# Minibinder replacements against a Frankiaceae diphosphokinase

Target, 2-amino-4-hydroxy-6-hydroxymethyldihydropteridine diphosphokinase from Frankiaceae: MAADPMAADPMAEAAHAVLALGSNLGDRWALLRAAVRQLDELLGVRACSSVYETDPVGGPEQDDYLNAVVLTAPAPPRELLAAVRAVEERARRTRTLRWGPRTLDVDVIALGTLHSDDPEIIIPHPRAHLRAFVCVPWLDVDPEATLPDHGRVADLVARMASAGELAGLRRASGRLGPDPSGPDPSGPDPSGTARTSTSAGELGAGGASA

Starting binder, 73 residues: MDFRDMSLFDFLRFVNRRRRRFFASGNYSYEDFFRDFFSGEEGREFYRSFSRNPYSSLLSSSYYSYYRDYLER

Backbone model:
Amino acid sequence: MAADPMAADPMAEAAHAVLALGSNLGDRWALLRAAVRQLDELLGVRACSSVYETDPVGGPEQDDYLNAVVLTAPAPPRELLAAVRAVEERARRTRTLRWGPRTLDVDVIALGTLHSDDPEIIIPHPRAHLRAFVCVPWLDVDPEATLPDHGRVADLVARMASAGELAGLRRASGRLGPDPSGPDPSGPDPSGTARTSTSAGELGAGGASA
Amino acid sequence: MDFRDMSLFDFLRFVNRRRRRFFASGNYSYEDFFRDFFSGEEGREFYRSFSRNPYSSLLSSSYYSYYRDYLER
Repeated sequence: MAADPMAADPMAEAAHAVLALGSNLGDRWALLRAAVRQLDELLGVRACSSVYETDPVGGPEQDDYLNAVVLTAPAPPRELLAAVRAVEERARRTRTLRWGPRTLDVDVIALGTLHSDDPEIIIPHPRAHLRAFVCVPWLDVDPEATLPDHGRVADLVARMASAGELAGLRRASGRLGPDPSGPDPSGPDPSGTARTSTSAGELGAGGASA
Repeated sequence: MDFRDMSLFDFLRFVNRRRRRFFASGNYSYEDFFRDFFSGEEGREFYRSFSRNPYSSLLSSSYYSYYRDYLER
């Protein structure tokens, strides 16, 4: 008796979910670090990329984004959506000013080879193949990454590099979470030890998060 | 436990903690987790009361379809 194809377990085919994080206002590092902790509580985080900054494009008032990619345990698309909404909602509730700007964007990029046509959560993300601020950090955590319908992420990044589309994208010096590949002798709180540059460092990052 | 009043974050954390423990015990699928979860009292209480939570429509098809696929065959 063959299983119903509509009843197949899509997470049985996925090793992890790929999520993109972006923040362009407020204490961007604090927002990203909190998001990683919350995603770990809700889904289970397996890896975090380096953080990347993007120079502004199109004018002086463009967003200064910090971007990263996180791999989590796989979950059904609607659970991924719920986790994203819960994390973004918490970022909105931690405002220190009554009307101050505060943003955190979390996008679901891919879930193995799964396709979702749900208009509230389209998987794979329809524009990820065009975004260096997604593809570059994704390669940090998965050098063999593939994006359904678009091939190897390494090839996408190579094409972007040849077209000059990586200009203004640079690796920032901080980290989002513990490095699972090795111990960190520099201490348990890197952001707490860099008191002169933690909140003001990494200037010039542009808004390229979607 | 009353899932009706639980915030979305706290509810997802509750489920994920059980899922992590379940997966740590072996190589189980997500589908096996929901079958095990719904066979216990916490899962049955979730099934009975979650429909009144404001977030139920967001999540119900994920949980109910896994439950239905195993128990109605």

The site is largely helical. Target residues Leu42, Ala82, Ala83 and Ala86 offer a nonpolar surface, bordered by acidic Asp40, Glu41 and Glu79 and basic Arg78, Arg85 and Arg90. Loops carrying Met11 and Pro74 to Pro76 lie alongside. The binder meets this surface with its first, second and fourth helices.

All structures and binding effects here are predictions, and none has been measured. Each variant is made from, and compared with, the best design so far, called the incumbent.

## Phenylalanine in place of Leu58, arginine in place of Ser62

With this pair, the modelled interface deteriorates. In the starting binder, Leu58 rests against target Leu81, Ala82 and Arg85, while Ser62 grazes target Arg78. The variant has no reliable placement. A bulkier ring or a positive charge beside Arg78 could be responsible, but the two cannot be separated.

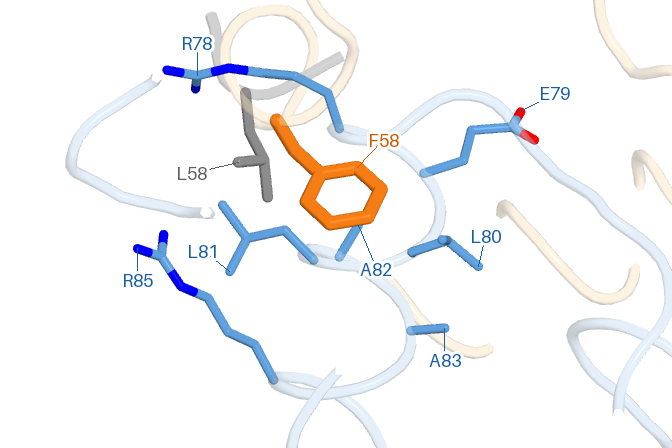
Phenylalanine in place of Leu58 near target Leu81, Ala82 and Arg85, overlaid on the earlier pose, with the old side chain gray, the new one orange and target residues blue. Throughout, dashed lines are the polar contacts of just the one model drawn; only those that persist from model to model count as bonds in the text.

## Alanine in place of Leu8, phenylalanine in place of Tyr63

The modelled interface deteriorates sharply. Binder Leu8 covers target Ala82 and Ala86, and Tyr63 only brushes target Glu79. Alanine shortens a nonpolar contact and phenylalanine removes a hydroxyl near an acid. Either might matter, and the variant's position is too uncertain to show new contacts.

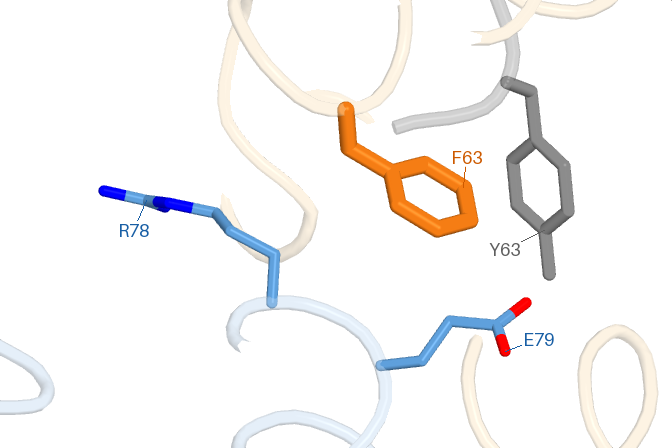
Phenylalanine in place of Tyr63 near target Arg78 and Glu79, overlaid on the earlier pose.

## Proline in place of Glu31

Here the modelled interface improves, and the variant becomes the incumbent. Binder Glu31 has no lasting contact, whereas proline lies against target Met6 and Asp9. Binder Tyr28 and Tyr30 also gain packing on target Met11 and Pro10 respectively, although Leu12 leaves target Ala83 and Arg19 loses its salt bridge to target Glu79. Proline may steady the start of the second helix while removing a negative charge near Asp9.

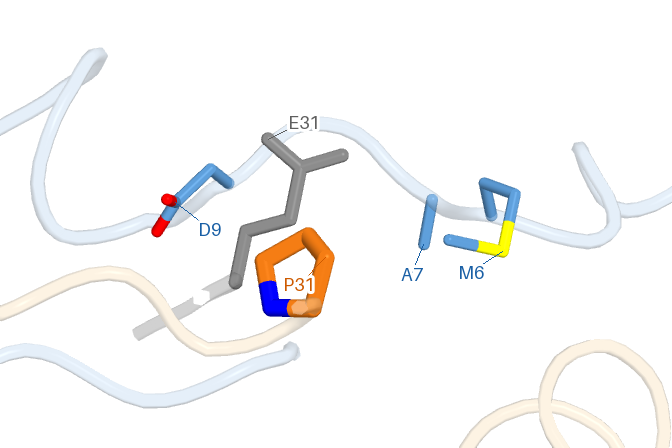
Proline in place of Glu31, with target Met6, Ala7 and Asp9.

## Asparagine in place of Tyr30, arginine in place of Ser65

These replacements make the modelled interface deteriorate greatly, leaving no dependable pose. Binder Tyr30 packs against target Pro10, Met11, Ala75 and Pro76 and hydrogen-bonds with Asp9 and the Pro74 backbone. Ser65 makes no steady contact. Small, polar asparagine plausibly fails to cover these loops, though arginine may contribute too.

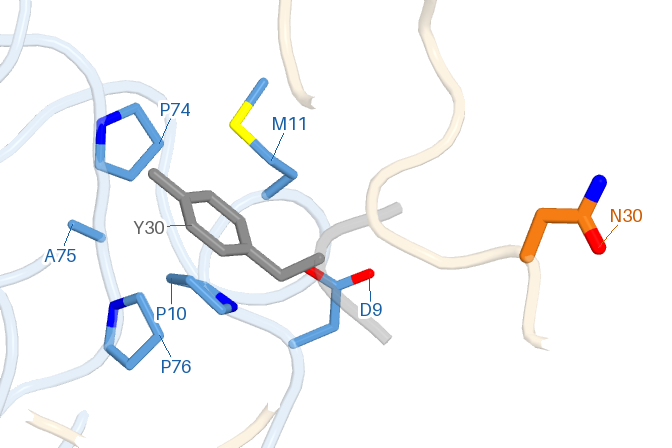
Asparagine in place of Tyr30 among target Asp9 to Met11 and Pro74 to Pro76, overlaid on the earlier pose.

## Methionine in place of Phe9, glutamine in place of Pro31

A large deterioration of the modelled interface follows. The ring of binder Phe9 spans target Gln38, Glu41, Leu42, Ala86 and Arg90, and Pro31 touches target Met6 and Asp9. Both rigid side chains give way to flexible ones, and the variant cannot be placed with confidence. The blame could lie with either.

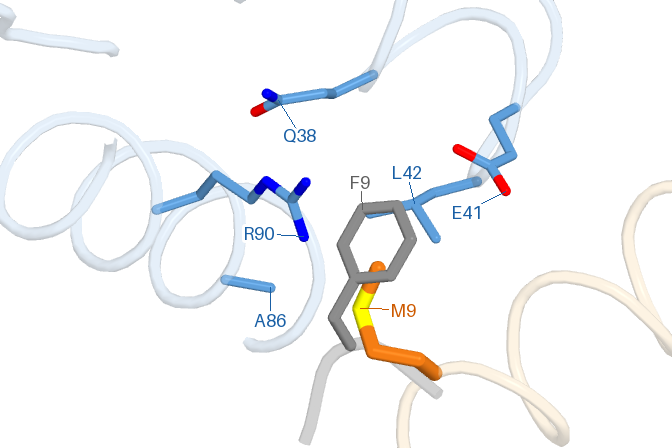
Methionine in place of Phe9, with target Gln38, Glu41, Leu42, Ala86 and Arg90.

## Glutamine in place of Leu8

This replacement alone makes the modelled interface deteriorate severely. In the incumbent, binder Leu8 sits against target Arg85 and Ala86, while the variant lacks a convincing pose. Glutamine is similar in size but polar, which suggests that this surface needs hydrocarbon cover and offers an amide little in return.

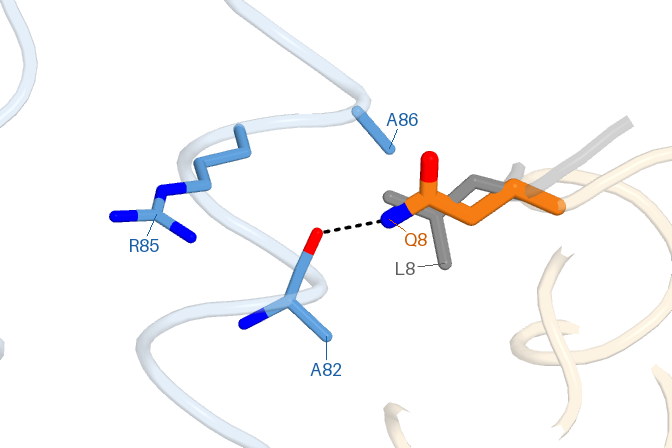
Glutamine in place of Leu8, with target Ala82, Arg85 and Ala86.

## Glutamine in place of Arg19

The modelled interface deteriorates steeply, and the binder's placement becomes uncertain. Binder Arg19 donates a hydrogen bond to the backbone of target Leu43 and, in the starting design, pairs with target Glu79. Glutamine can also donate hydrogen bonds, so the missing reach or positive charge is the likelier cause.

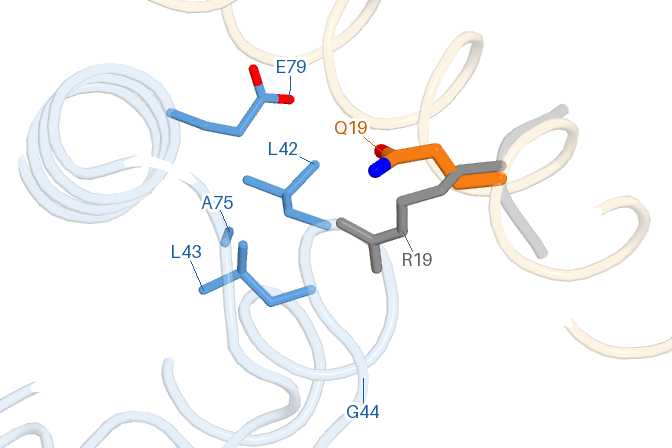
Glutamine in place of Arg19 near target Leu43 and Glu79, overlaid on the earlier pose.

## Alanine in place of Arg13

The modelled interface is essentially unchanged, and the incumbent stays. Binder Arg13 forms a salt bridge with target Glu41 but also lies near the like charge of target Arg90. Alanine keeps only the packing on Glu41. Among other shifts, binder Asp10 pairs with Arg90, and Arg19 trades its bond to target Leu43 for a salt bridge with Glu79. Losing the repulsion and gaining these pairs may offset the lost attraction.

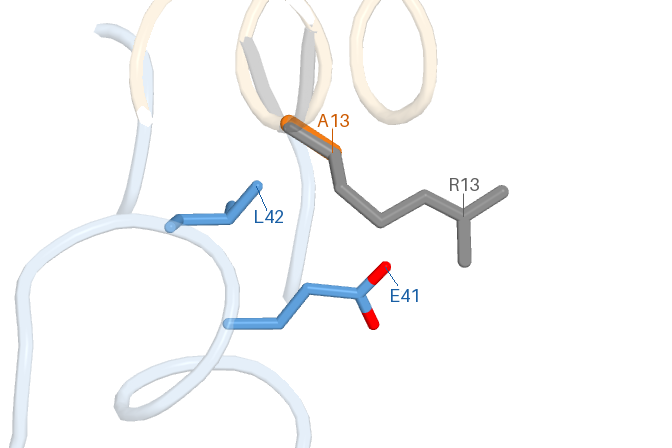
Alanine in place of Arg13, with target Glu41 and Leu42.

## Tyrosine in place of Ser62

With tyrosine here, the modelled interface deteriorates. Binder Ser62 lightly touches target Arg78 and Glu79. The ring instead packs against target Pro76, and binder Arg19 loses its bond to the target's Leu43 backbone. The large side chain may disturb how the binder sits, despite finding a contact of its own.

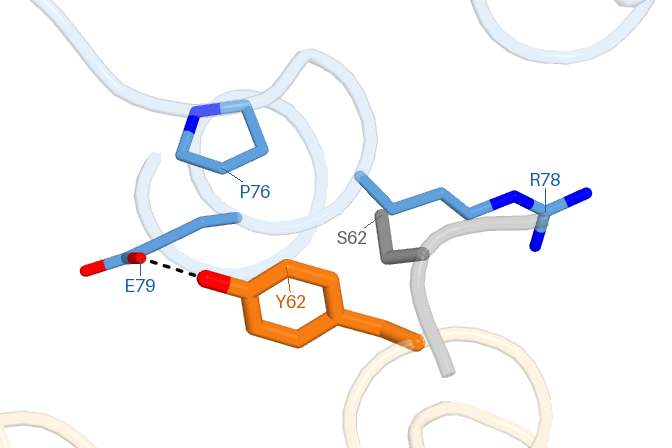
Tyrosine in place of Ser62, with target Pro76, Arg78 and Glu79.

## Isoleucine in place of Asn16, phenylalanine in place of Arg19

Together these bring a major deterioration of the modelled interface, with no trustworthy pose. Binder Asn16 packs on target Leu42 and hydrogen-bonds to the Glu41 backbone, while Arg19 bonds to the Leu43 backbone. Neither nonpolar side chain can supply such bonds. Removing Arg19 is already costly on its own, so the effect of isoleucine remains unknown.

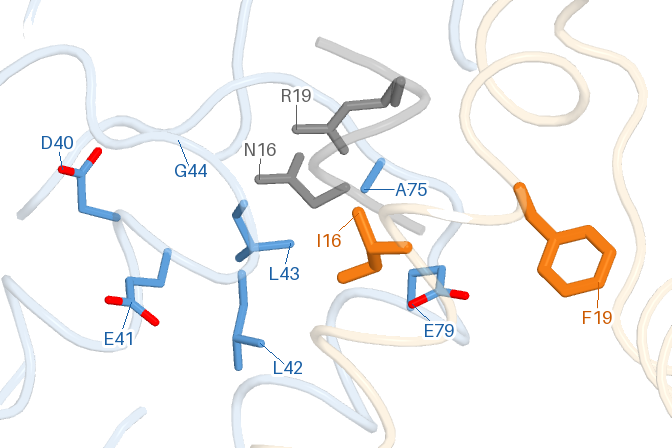
Isoleucine in place of Asn16 and phenylalanine in place of Arg19, with target Asp40 to Gly44, Ala75 and Glu79.

## Lysine in place of Arg13, phenylalanine in place of Leu58

The modelled interface deteriorates markedly. Binder Lys13 only skims target Glu41 and Leu42, without arginine's salt bridge. Phe58 keeps leucine's packing on target Leu81, Ala82 and Arg85 but loses a backbone hydrogen bond to Arg78, and binder Tyr30 leaves target Pro10. Since alanine is tolerated at position 13, suspicion falls on the ring at 58, although it is never tested alone.

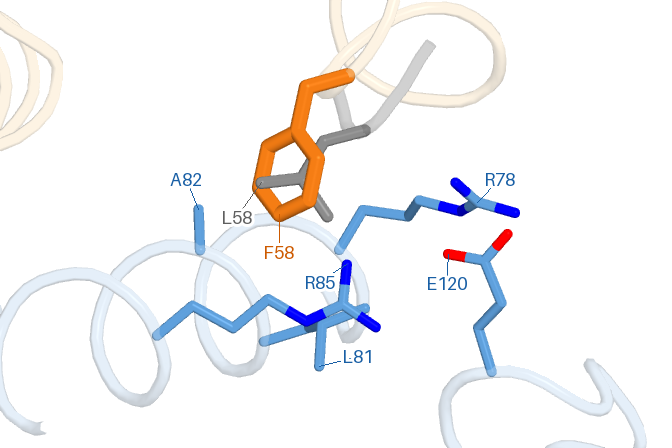
Phenylalanine in place of Leu58, with target Arg78, Leu81, Ala82, Arg85 and Glu120.

## Tyrosine in place of Phe9, proline in place of Ser65

This pair leaves the modelled interface about level and is not carried forward. Binder Tyr9 retains most of phenylalanine's packing and hydrogen-bonds to target Glu41, while neither residue at 65 holds a contact. The binder's first helix gains packing on target Leu43, Ala82 and Ala83, but Tyr28 and Tyr30 let go of target Met11 and Pro10. These shifts may cancel.

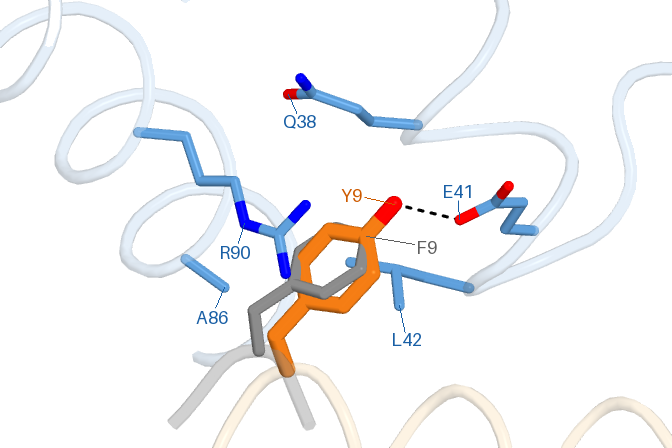
Tyrosine in place of Phe9, with target Gln38, Glu41, Leu42, Ala86 and Arg90.

## Leucine in place of Tyr30, alanine in place of Ser62

The modelled interface improves, making this the new incumbent. Binder Leu30 gives up tyrosine's hydrogen bonds and wider reach, packing just on target Pro74 and Ala75. Ala62 rests on target Arg78, which serine only grazes.

Binder Leu8, Leu12 and Asn16 gain packing on target Ala82, Ala83 and Leu43 respectively. Meanwhile binder Tyr28 and Pro31 lose contacts with the target's N-terminal region, and Arg19 loses its bond to Leu43. The pair may seat the helices more snugly, but neither replacement can take the credit alone.

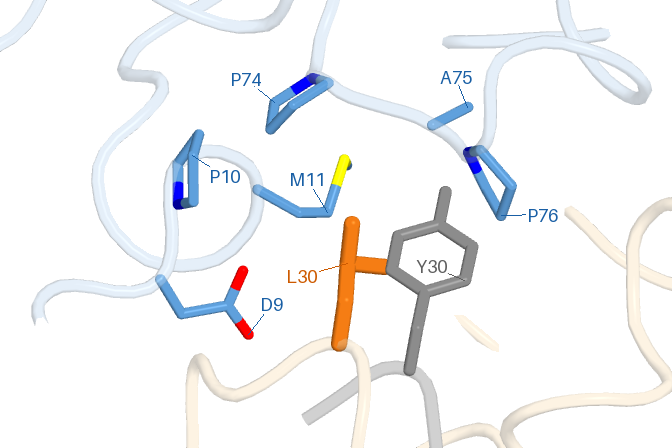
Leucine in place of Tyr30, with target Asp9 to Met11 and Pro74 to Pro76.

## Isoleucine in place of Phe9

Isoleucine makes the modelled interface deteriorate. It reaches only target Leu42, whereas the binder's ring also covers Gln38, Glu41, Ala86 and Arg90. Contacts elsewhere shift toward target Pro74 and Pro76 and away from Arg78 and Glu79. Being nonpolar appears insufficient at position 9, where a ring's length and breadth probably matter.

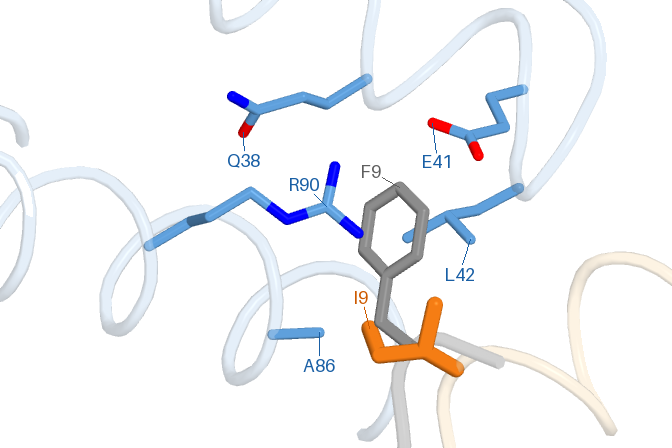
Isoleucine in place of Phe9, with target Gln38, Glu41, Leu42, Ala86 and Arg90.

## Tyrosine in place of Phe9, glutamate in place of Tyr55

With these replacements the modelled interface improves, and both are kept. Binder Tyr9 preserves all of phenylalanine's contacts and adds a hydrogen bond to target Glu41, while Arg13 loses its salt bridge to that acid. Binder Pro31 gains packing on target Asp9 and Met11, and Leu59 on target Glu79. Position 55 makes no steady contact before or after.

The new hydrogen bond is a tempting explanation, but Tyr9 gives no net gain alongside Pro65 in the earlier background. An indirect effect of Glu55 remains possible.

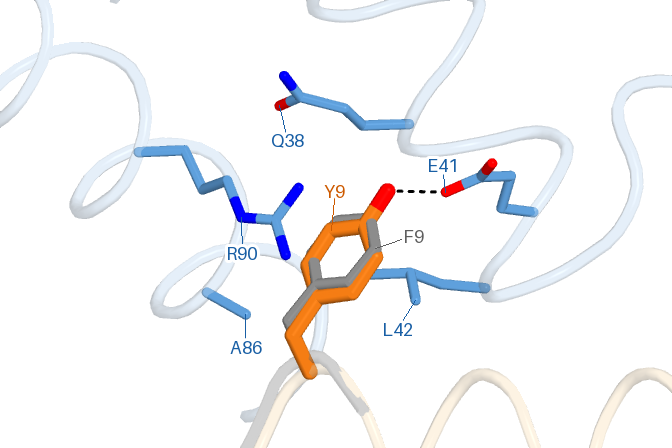
Tyrosine in place of Phe9, with target Gln38, Glu41, Leu42, Ala86 and Arg90.

## Arginine in place of Asp5, asparagine in place of Asp32

The modelled interface deteriorates. Neither binder position holds a target contact before or after, so contacts do not explain the result. Both replacements remove a negative charge, which might affect the binder's fold or its longer-range electrostatics.

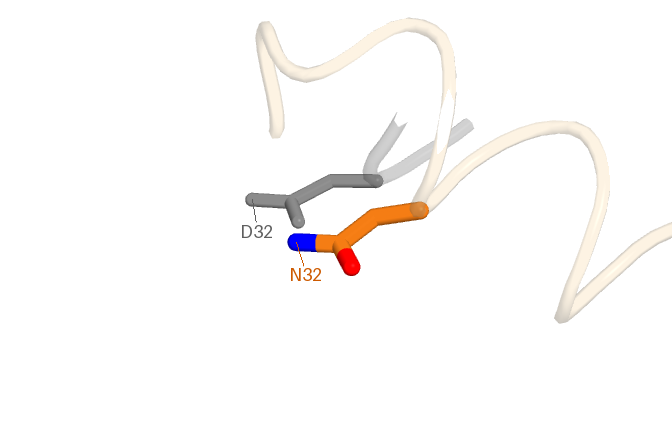
Asparagine in place of Asp32, with no target residue near enough to draw.

## Aspartate in place of Ser29, glycine in place of Ser39

This variant shows a large deterioration of the modelled interface. Neither binder position steadily touches the target in either form. Binder Leu8 gains target Ala86 and Leu58 loses target Arg78, which hardly accounts for the drop. Glycine may loosen the second helix, or aspartate may disturb the loop before it.

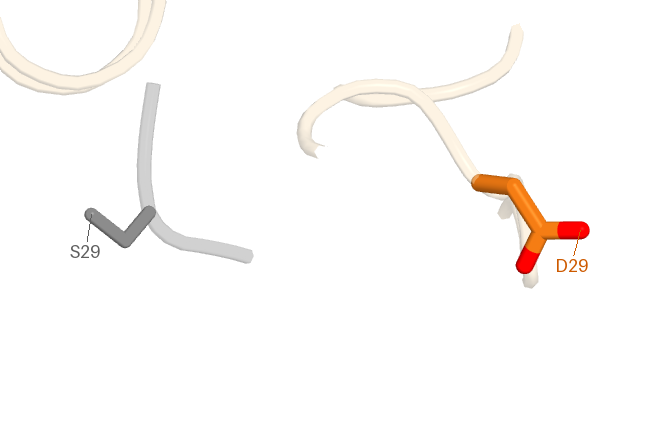
Aspartate in place of Ser29, with the old binder overlaid on the new pose and no target residue near enough to draw.

## The final design

The best design overall carries Tyr9, Leu30, Pro31, Glu55 and Ala62. Its modelled interface is confidently placed and greatly improved over the start.

Final binder: MDFRDMSLYDFLRFVNRRRRRFFASGNYSLPDFFRDFFSGEEGREFYRSFSRNPESSLLSSAYYSYYRDYLER

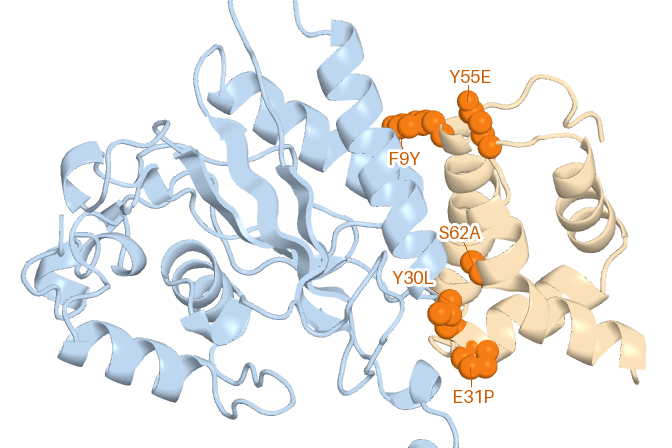
The final complex, with the target pale blue, the binder pale orange and side chains that differ from the start as orange spheres.

## What this target wants from a binder

The predictions favor a first helix that covers target Leu42, Ala82 and Ala83 with nonpolar side chains, here Leu8 and Leu12, plus an aromatic ring at binder position 9. Phenylalanine serves there, and tyrosine can also bond to target Glu41. Further along, binder Asn16 and Arg20 bond to the target backbone at Asp40 and Glu41, and Arg19 and Arg20 pair with target Glu79 and Asp40. Of these polar residues, only Arg19 is tested alone, and it appears important. Binder Arg13 seems dispensable.

Against the target's loops, the models favor proline at binder position 31 and nonpolar bulk at 30, where leucine can stand in for tyrosine. Along target Arg78 to Arg85, they favor leucine at 58 and a small residue at 62, with binder Ser61 and Tyr63 hydrogen-bonding to Arg78 and Glu79.

The predictions argue against glutamine at binder positions 8 or 19, isoleucine at 9 and tyrosine at 62. Phenylalanine at 58 and asparagine at 30 are suspect, though seen only in pairs. Positions away from the target also call for care, since replacements there can lower predicted binding without touching it.